Scientist: The site has a tyrosine on a strand, with aspartates close by in the sequence. What protein is this, and what do we have against it?

The target sequence is MATEDADAELSLPHPISGSWSPVTSPTVTLVETIAEAIGRETEAMPPLADAIDPDALDALLSRRYGENGDGLSVSFNYDGLRVTLDTDGYLYVQSRTGTDG

The starting nanobody is DVQLVESGGGVVQPGGSLRLSCVASGYTSDLYRMGWYRQAPGKEREKVAHINDEGNTLYADSAKGRFTISRDESKNTVYLQMNSLRPEDTAAYYCRAESGYDGASYWGQGTLVTVSS

Co-folded model of the target and the binder:
């Protein structure tokens, strides 16, 4: 009952959450978490670099990981998904709200 | 917009307990995490605890073992149970809610907790 949907824009029926740490990097964790949730191989995922600079994002989040203050969160569109990552090691992913104007 | 209203603050003796509540209203469907911060006079605001939409929690070292955060999914309400209170816990306690879509933070007006004998 397998279908090919590699050309379909990414979507999720419900938001998902995950945790990242500097050991595995936020961007690797993000892509692997989404790929598992939607049932794709990671190599079939849209390149994260098309959405955001992965090296810069990893550096920013990892440098501030676990700091005491209000922290930092970064949100961006990744294909059909909306992604939020923060310096407390959390990630949150949901489908975008419809229009991509 | 999102509005947050804290309640449950008060004056207690050292060793006492308080339970704070924070109710979110307005456009709340996008809130992925809620939590508590505190600020004593003349000091910077600091994290106390937060809980996400899957129930995962994080506590500041100063709160571990004494405070418990919980969330009522059906009511957009977060609670902070504070046990074994100490004079250094005296502060204004603020509820924070965070949007999963854009990372925006919303803050309540604060509720005062005073621990003194």
């Amino acid at each position: 009952m397998a279908t090919e949907d590699a050309d379909a824009e990414l979507s999720l029926p419900h938001p998902i959450s995950g945790s990242w740490s500097p050991v595995t990097s936020p961007t690797v964790t993000l892509v692997e978490t989404i790929a598992e949730a939607i049932g794709r191989e990671t190599e079939a995922m849209p390149p994260l670099a098309d959405a955001i600079d992965p090296d810069a994002l990893d550096a920013l989040l990892s440098r501030r990981y676990g700091e005491n203050g209000d922290g930092l969160s970064v949100s961006f569109n990744y294909d059909g998904l909306r992604v939020t990552l923060d310096t407390d090691g959390y990630l949150y992913v949901q489908s975008r709200t419809g229009t991509d104007g | 917009d999102v509005q947050l209203v804290e309640s449950g603050g008060g004056v207690v003796q050292p060793g006492g307990s308080l339970r704070l509540s924070c109710v979110a209203s307005g456009y709340t469907s996008d809130l992925y995490r809620m939590g508590w911060y505190r600020q004593a006079p003349g000091k910077e605001r600091e994290k106390v605890a937060h809980i996400n939409d899957e129930g995962n929690t994080l506590y500041a070292d100063s709160a571990k073992g004494r405070f418990t955060i919980s969330r009522d999914e059906s009511k957009n309400t977060v609670y902070l149970q504070m046990n074994s209170l100490r004079p250094e816990d005296t502060a204004a306690y603020y509820c924070r809610a965070e949007s999963g879509y854009d990372g925006a933070s919303y803050w309540g007006q604060g509720t005062l907790v005073t621990v003194s004998s």

Colleague: It is the HalOD1 output domain-containing protein from Halomicroarcula marina. Every structure and outcome here is a model's prediction, with nothing measured in an assay. Numbering is sequential along each chain, with no antibody scheme.

That tyrosine is target Y90, near target D86 and D88. The starting binder meets this patch with CDR1 and CDR2, hydrogen-bonds its CDR3 backbone to the target's strands, and reaches target D70 and D88 with basic framework residues.

Scientist: What does E54L do in the binder's CDR2?

Colleague: It comes out behind in the prediction. E54 hydrogen-bonds to the backbone of target S17, which a leucine side chain cannot do. The variant has no reliable placement on the target, so the lost bond is only a likely cause. The starting design remains the baseline.

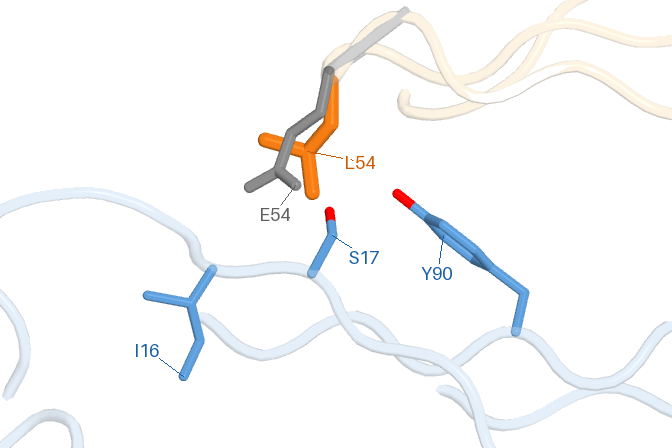
E54L laid onto the earlier pose near target S17 and Y90, with the old side chain gray, the new one orange and target residues blue. These views use one predicted model apiece and draw its polar contacts as dashes; a bond that most other predictions lack is treated as absent in the text.

Scientist: How about Y32T+D102N, in CDR1 and CDR3?

Colleague: The pair falls far behind in the prediction and is dropped. Binder Y32 hydrogen-bonds to target D86 and lies against target Y90 and Y92, whereas D102 only grazes target S75 and R82. Threonine lacks the ring and the reach, so I suspect Y32T, but the mutations come together and leave no dependable pose to inspect.

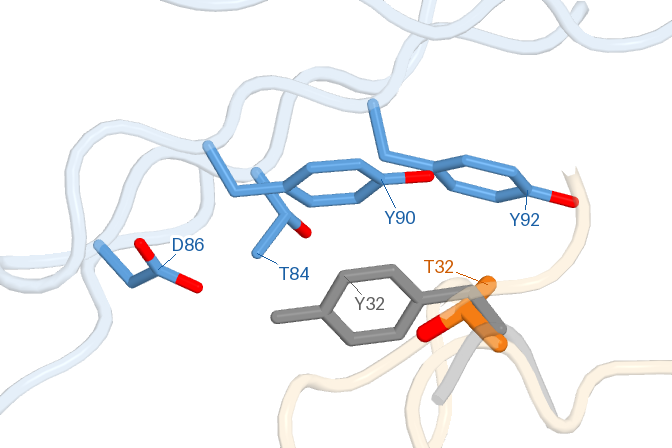
Y32T laid onto the earlier pose, with target T84, D86, Y90 and Y92.

Scientist: And Y32I+G103S, in those same loops?

Colleague: Far behind as well, with the predicted placement uncertain. Isoleucine is greasy but offers neither Y32's flat ring nor its hydroxyl for target D86. Binder G103 bonds through its backbone to target S73 and S75, where an added side chain could crowd the fit. Either mutation might be responsible, and neither stays.

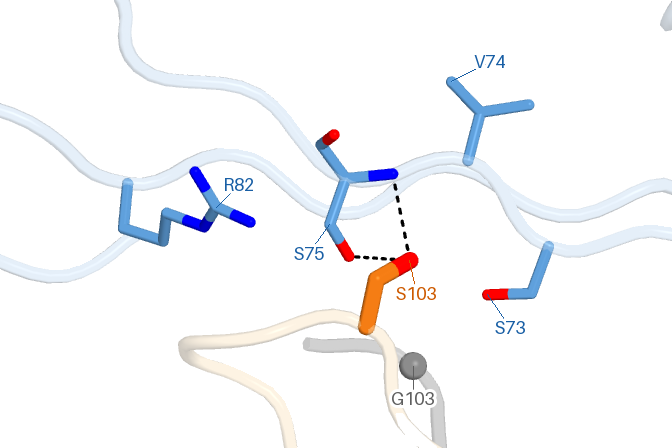
G103S beside target S73, V74, S75 and R82.

Scientist: What happens with N52F in CDR2?

Colleague: It comes out about level in the prediction, so the baseline stands. Phenylalanine rests against target Y90 just as asparagine does. Binder Y32 picks up target T84, but H50 loses touch with target D88, and G103 loses its bonds to target S73 and S75. The gains and losses seem to cancel.

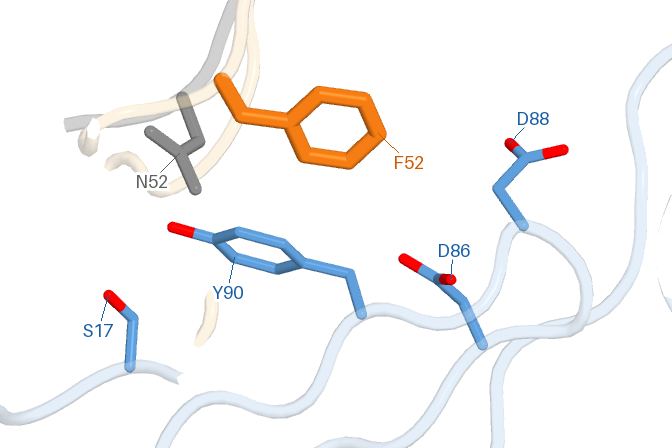
N52F with target S17, D86, D88 and Y90.

Scientist: Staying in CDR2, what about D53T+L58Y?

Colleague: The prediction puts it behind, and we keep neither. Binder D53 only brushes target S17, Y90 and Y92, and L58 is just within reach of target D88. One mutation removes a charge and the other adds bulk, but such faint contacts don't explain the result, and the variant's position is unresolved.

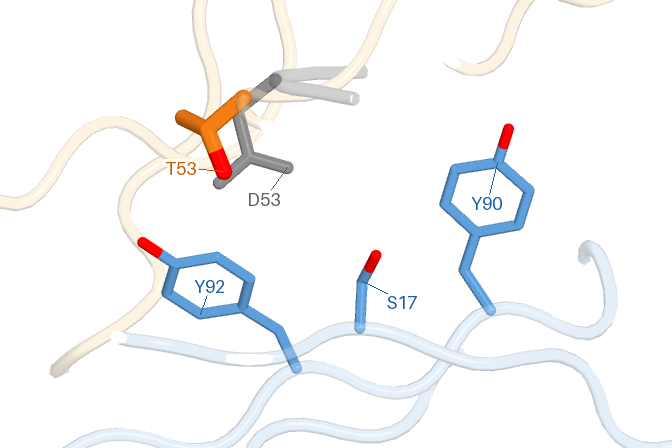
D53T near target S17, Y90 and Y92.

Scientist: How does G100L fare in CDR3?

Colleague: It lands far behind, with no convincing predicted complex, so glycine stays. Binder G100 makes a backbone hydrogen bond to target T84. Leucine has the same backbone groups, so the trouble is probably its bulk, or a loop shape that glycine adopts more easily.

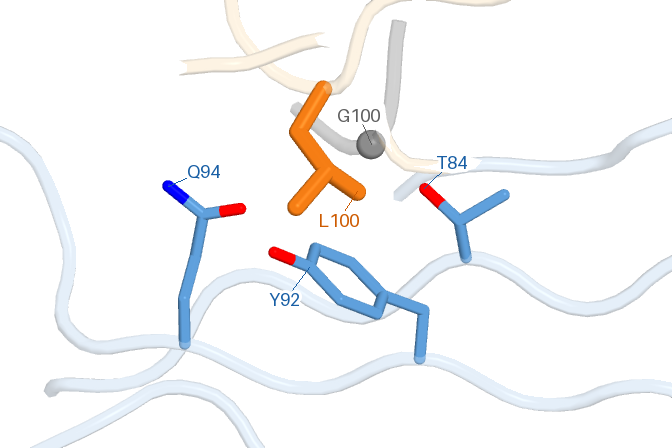
G100L laid onto the earlier pose, with target T84, Y92 and Q94.

Scientist: Take N56T+Y101W, in CDR2 and CDR3. Where does that step land?

Colleague: Ahead in the prediction, and it becomes the baseline. Binder N56 has no lasting contact, while T56 sits against target Y90 and forms a backbone hydrogen bond with it. W101 keeps the tyrosine's backbone bond to target R82 and its contact with target R82 and Q94, and trades target T97 for target R96. A broad ring suits those long side chains. Binder H50 also gains a hydrogen bond to target D88. Both mutations look useful, but I can't divide the credit.

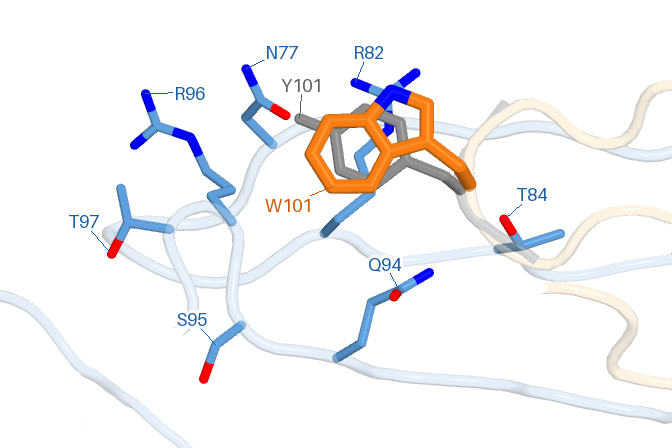
Y101W with target R82, T84, Q94, R96 and T97.

Scientist: From there, what does W101D do?

Colleague: It comes out far behind in the prediction, and tryptophan stays. An aspartate might seem a good partner for target R82 and R96, but it gives up the wide surface lying against them and Q94. The model can no longer place the binder with confidence. I infer that the ring matters more here than an opposite charge.

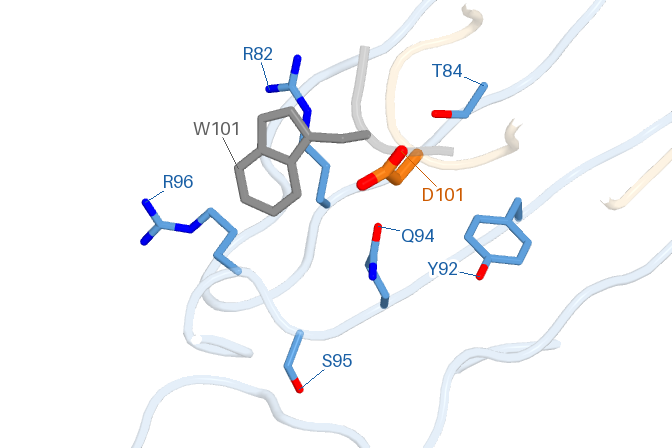
W101D with target R82, Q94 and R96.

Scientist: What about the charge reversal E98R in CDR3?

Colleague: That moves ahead in the prediction and is carried forward. Binder E98 holds no steady contact, whereas R98 hydrogen-bonds to target S73, although H50 loses its bond to target D88. With target D70 and D86 nearby, replacing an acid with a base plausibly eases repulsion too.

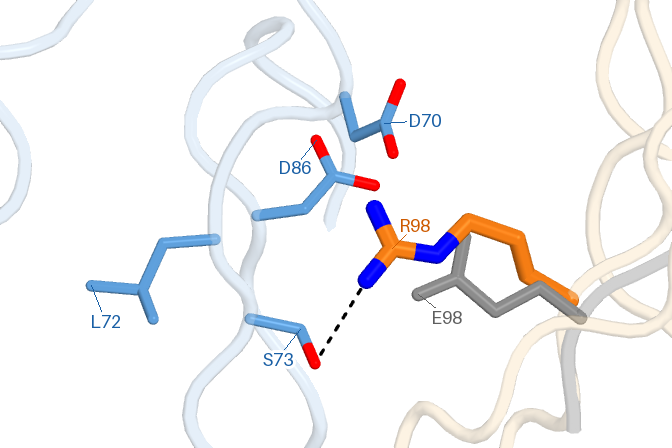
E98R with target D70, L72, S73 and D86.

Scientist: And D53Y+G100Q, in CDR2 and CDR3?

Colleague: The predicted result is far behind, with no trustworthy pose, so the baseline holds. Binder D53 now hydrogen-bonds to target S17, and a bulky tyrosine may disturb that. Glutamine puts a long side chain where G100's backbone meets target T84. That would fit the leucine result, though this pair cannot isolate it.

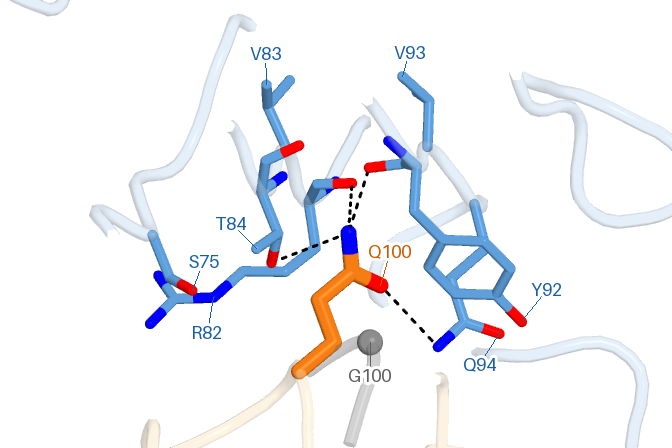
G100Q with target R82, T84, Y92 and Q94.

Scientist: How does R33V do in CDR1?

Colleague: It comes out ahead in the prediction and joins the baseline. Binder R33 forms salt bridges with target D86 and D88 and touches target Y90, while valine keeps only the Y90 contact. Elsewhere, binder T56 re-forms its backbone bond to target Y90, and R98 settles against target S73 and bonds to the backbone of target D70. Binder R96 loses some contact with D70. Perhaps a compact side chain lets its neighbours seat better, outweighing the lost salt bridges.

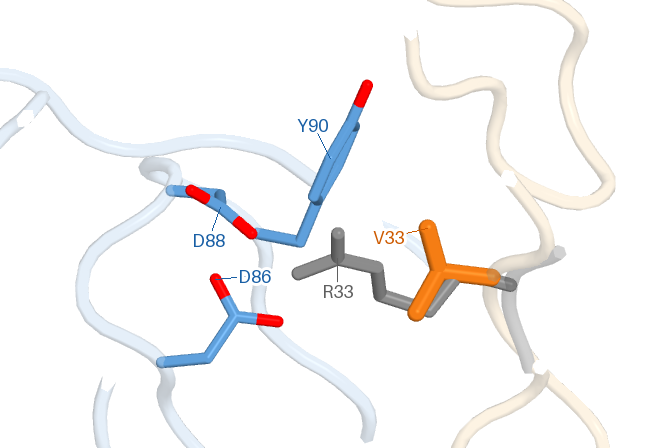
R33V with target D86, D88 and Y90.

Scientist: What is the outcome of S99Y in CDR3?

Colleague: Far behind in the prediction, so it is left out. Binder S99 skims target T84. The tyrosine instead skims target Y90, with the whole nanobody docked differently. The original arrangement may have no room for a large ring here.

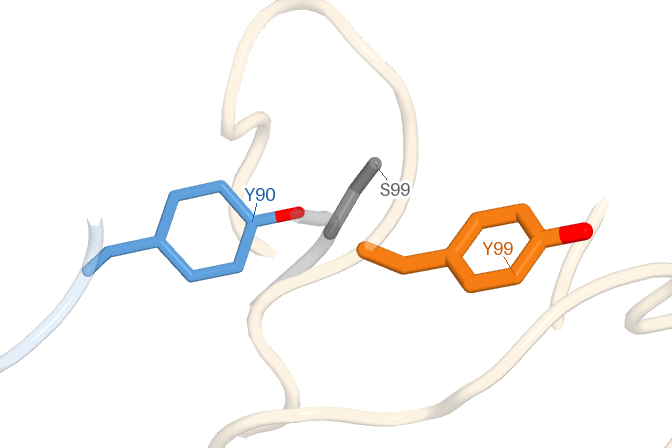
S99Y near target Y90, with the old binder laid onto the new pose.

Scientist: Suppose the step is T56Q+G100Q, in CDR2 and CDR3.

Colleague: That trails far behind in the prediction and is not kept. A longer, more flexible glutamine replaces T56 against target Y90, and another replaces G100 at target T84. No clear pose emerges. Since every variant lacking G100 does badly, this says little about position 56 itself.

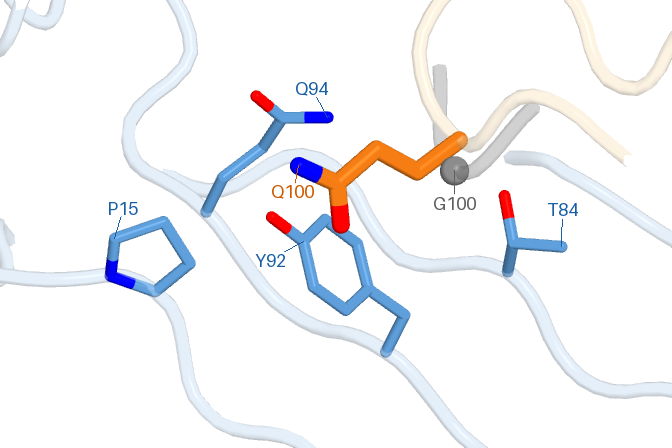
G100Q laid onto the earlier pose, with target P15, T84, Y92 and Q94.

Scientist: What about R96E+S99D, both in the binder's CDR3?

Colleague: The prediction places it ahead, making it the new baseline. Binder R96 bonds to the backbone of target D70 and forms a salt bridge with target D88, while E96 has no stable contact. D99 only skims target T84, as the serine does. The gains lie elsewhere: binder D30 touches and hydrogen-bonds to target Y92, and K47 meets target E67. Binder R98 leaves target D70 and S73, and in this design pairs with target D86 and D88. That rearrangement may be what helps, but neither mutation can be credited alone.

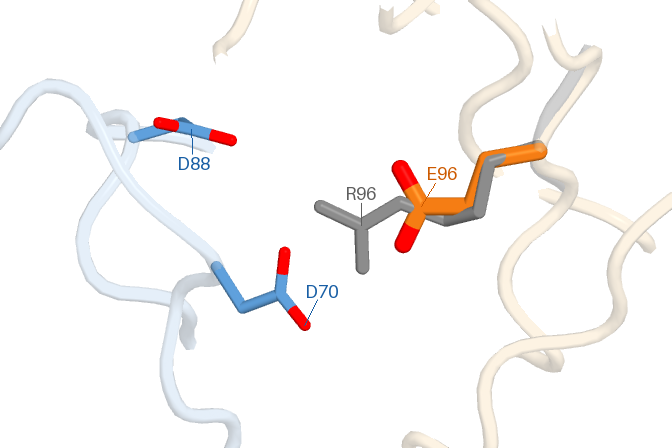
R96E with target D70 and D88.

Scientist: Back in CDR2, how does N52T compare?

Colleague: It slips behind in the prediction, so asparagine stays. Threonine still touches target Y90. Binder H50 gains contacts with target D88 and Y90, and Y32 with target D86. However, V33 loses target Y90, and framework Y37 and R45 lose target D70, including the salt bridge. Since phenylalanine is tolerated here, threonine's branching close to the backbone may be what shifts the fit.

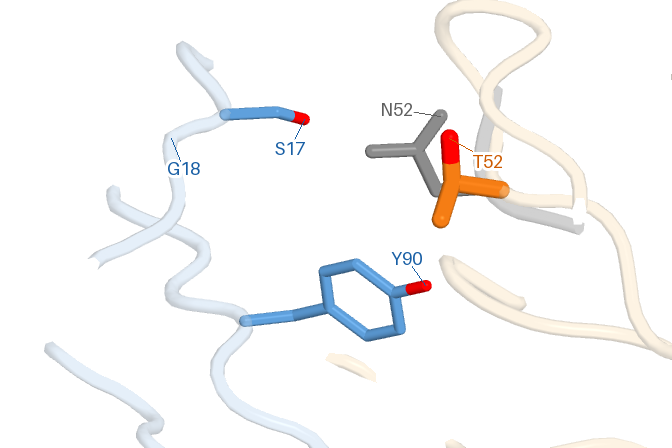
N52T with target S17, G18 and Y90.

Scientist: And R98I in CDR3?

Colleague: It comes out far behind in the prediction, and arginine stays. Binder R98's salt bridges with target D86 and D88 give way to a glancing contact with target S73. Framework K47 also loses target E67 and N68, though Y37 gains a bond to the backbone of target G69. Isoleucine probably leaves the acidic patch short of a positive partner.

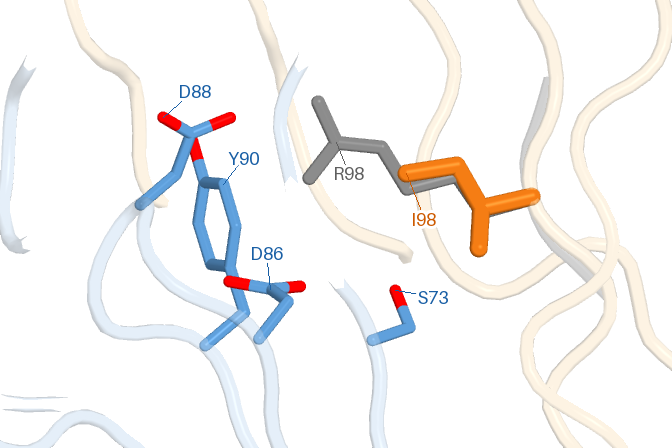
R98I with target S73, D86, D88 and Y90.

Scientist: So which design is best overall?

Colleague: The one carrying R33V+N56T+R96E+E98R+S99D+Y101W. It comes out far ahead of the start in the prediction, with a confidently modelled interface.

Its sequence is DVQLVESGGGVVQPGGSLRLSCVASGYTSDLYVMGWYRQAPGKEREKVAHINDEGTTLYADSAKGRFTISRDESKNTVYLQMNSLRPEDTAAYYCEARDGWDGASYWGQGTLVTVSS

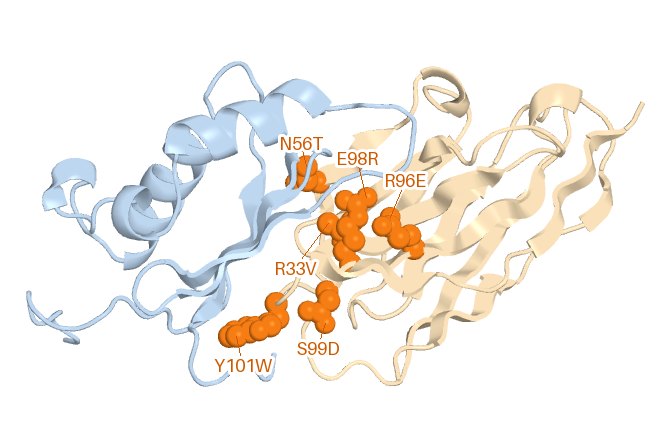
The whole final complex, with the target pale blue, the binder pale orange and side chains that differ from the start as orange spheres.

Scientist: What does this target want from a binder?

Colleague: The predictions favor close cover of target Y90, supplied by binder Y32, V33, H50, N52 and T56, with Y32 also bonding to target D86. They favor a broad aromatic at binder 101 against target R82, Q94 and R96. Glycine at binder 100, and less certainly at 103, suits the backbone bonds to the target's strands. Polar D30, D53 and E54 meet target Y92 and S17.

Positive charge is favored in particular places: binder R98 at target D86 and D88, framework R45 at target D70, and K47 at target D88. More is not always better, since the best design gives up arginines at 33 and 96.

The predictions argue against bulk at binder 99 or 100, aspartate at 101, threonine at 52, and an aliphatic side chain at 54 or 98. Replacing Y32 also looks risky, though that evidence comes only from paired mutations.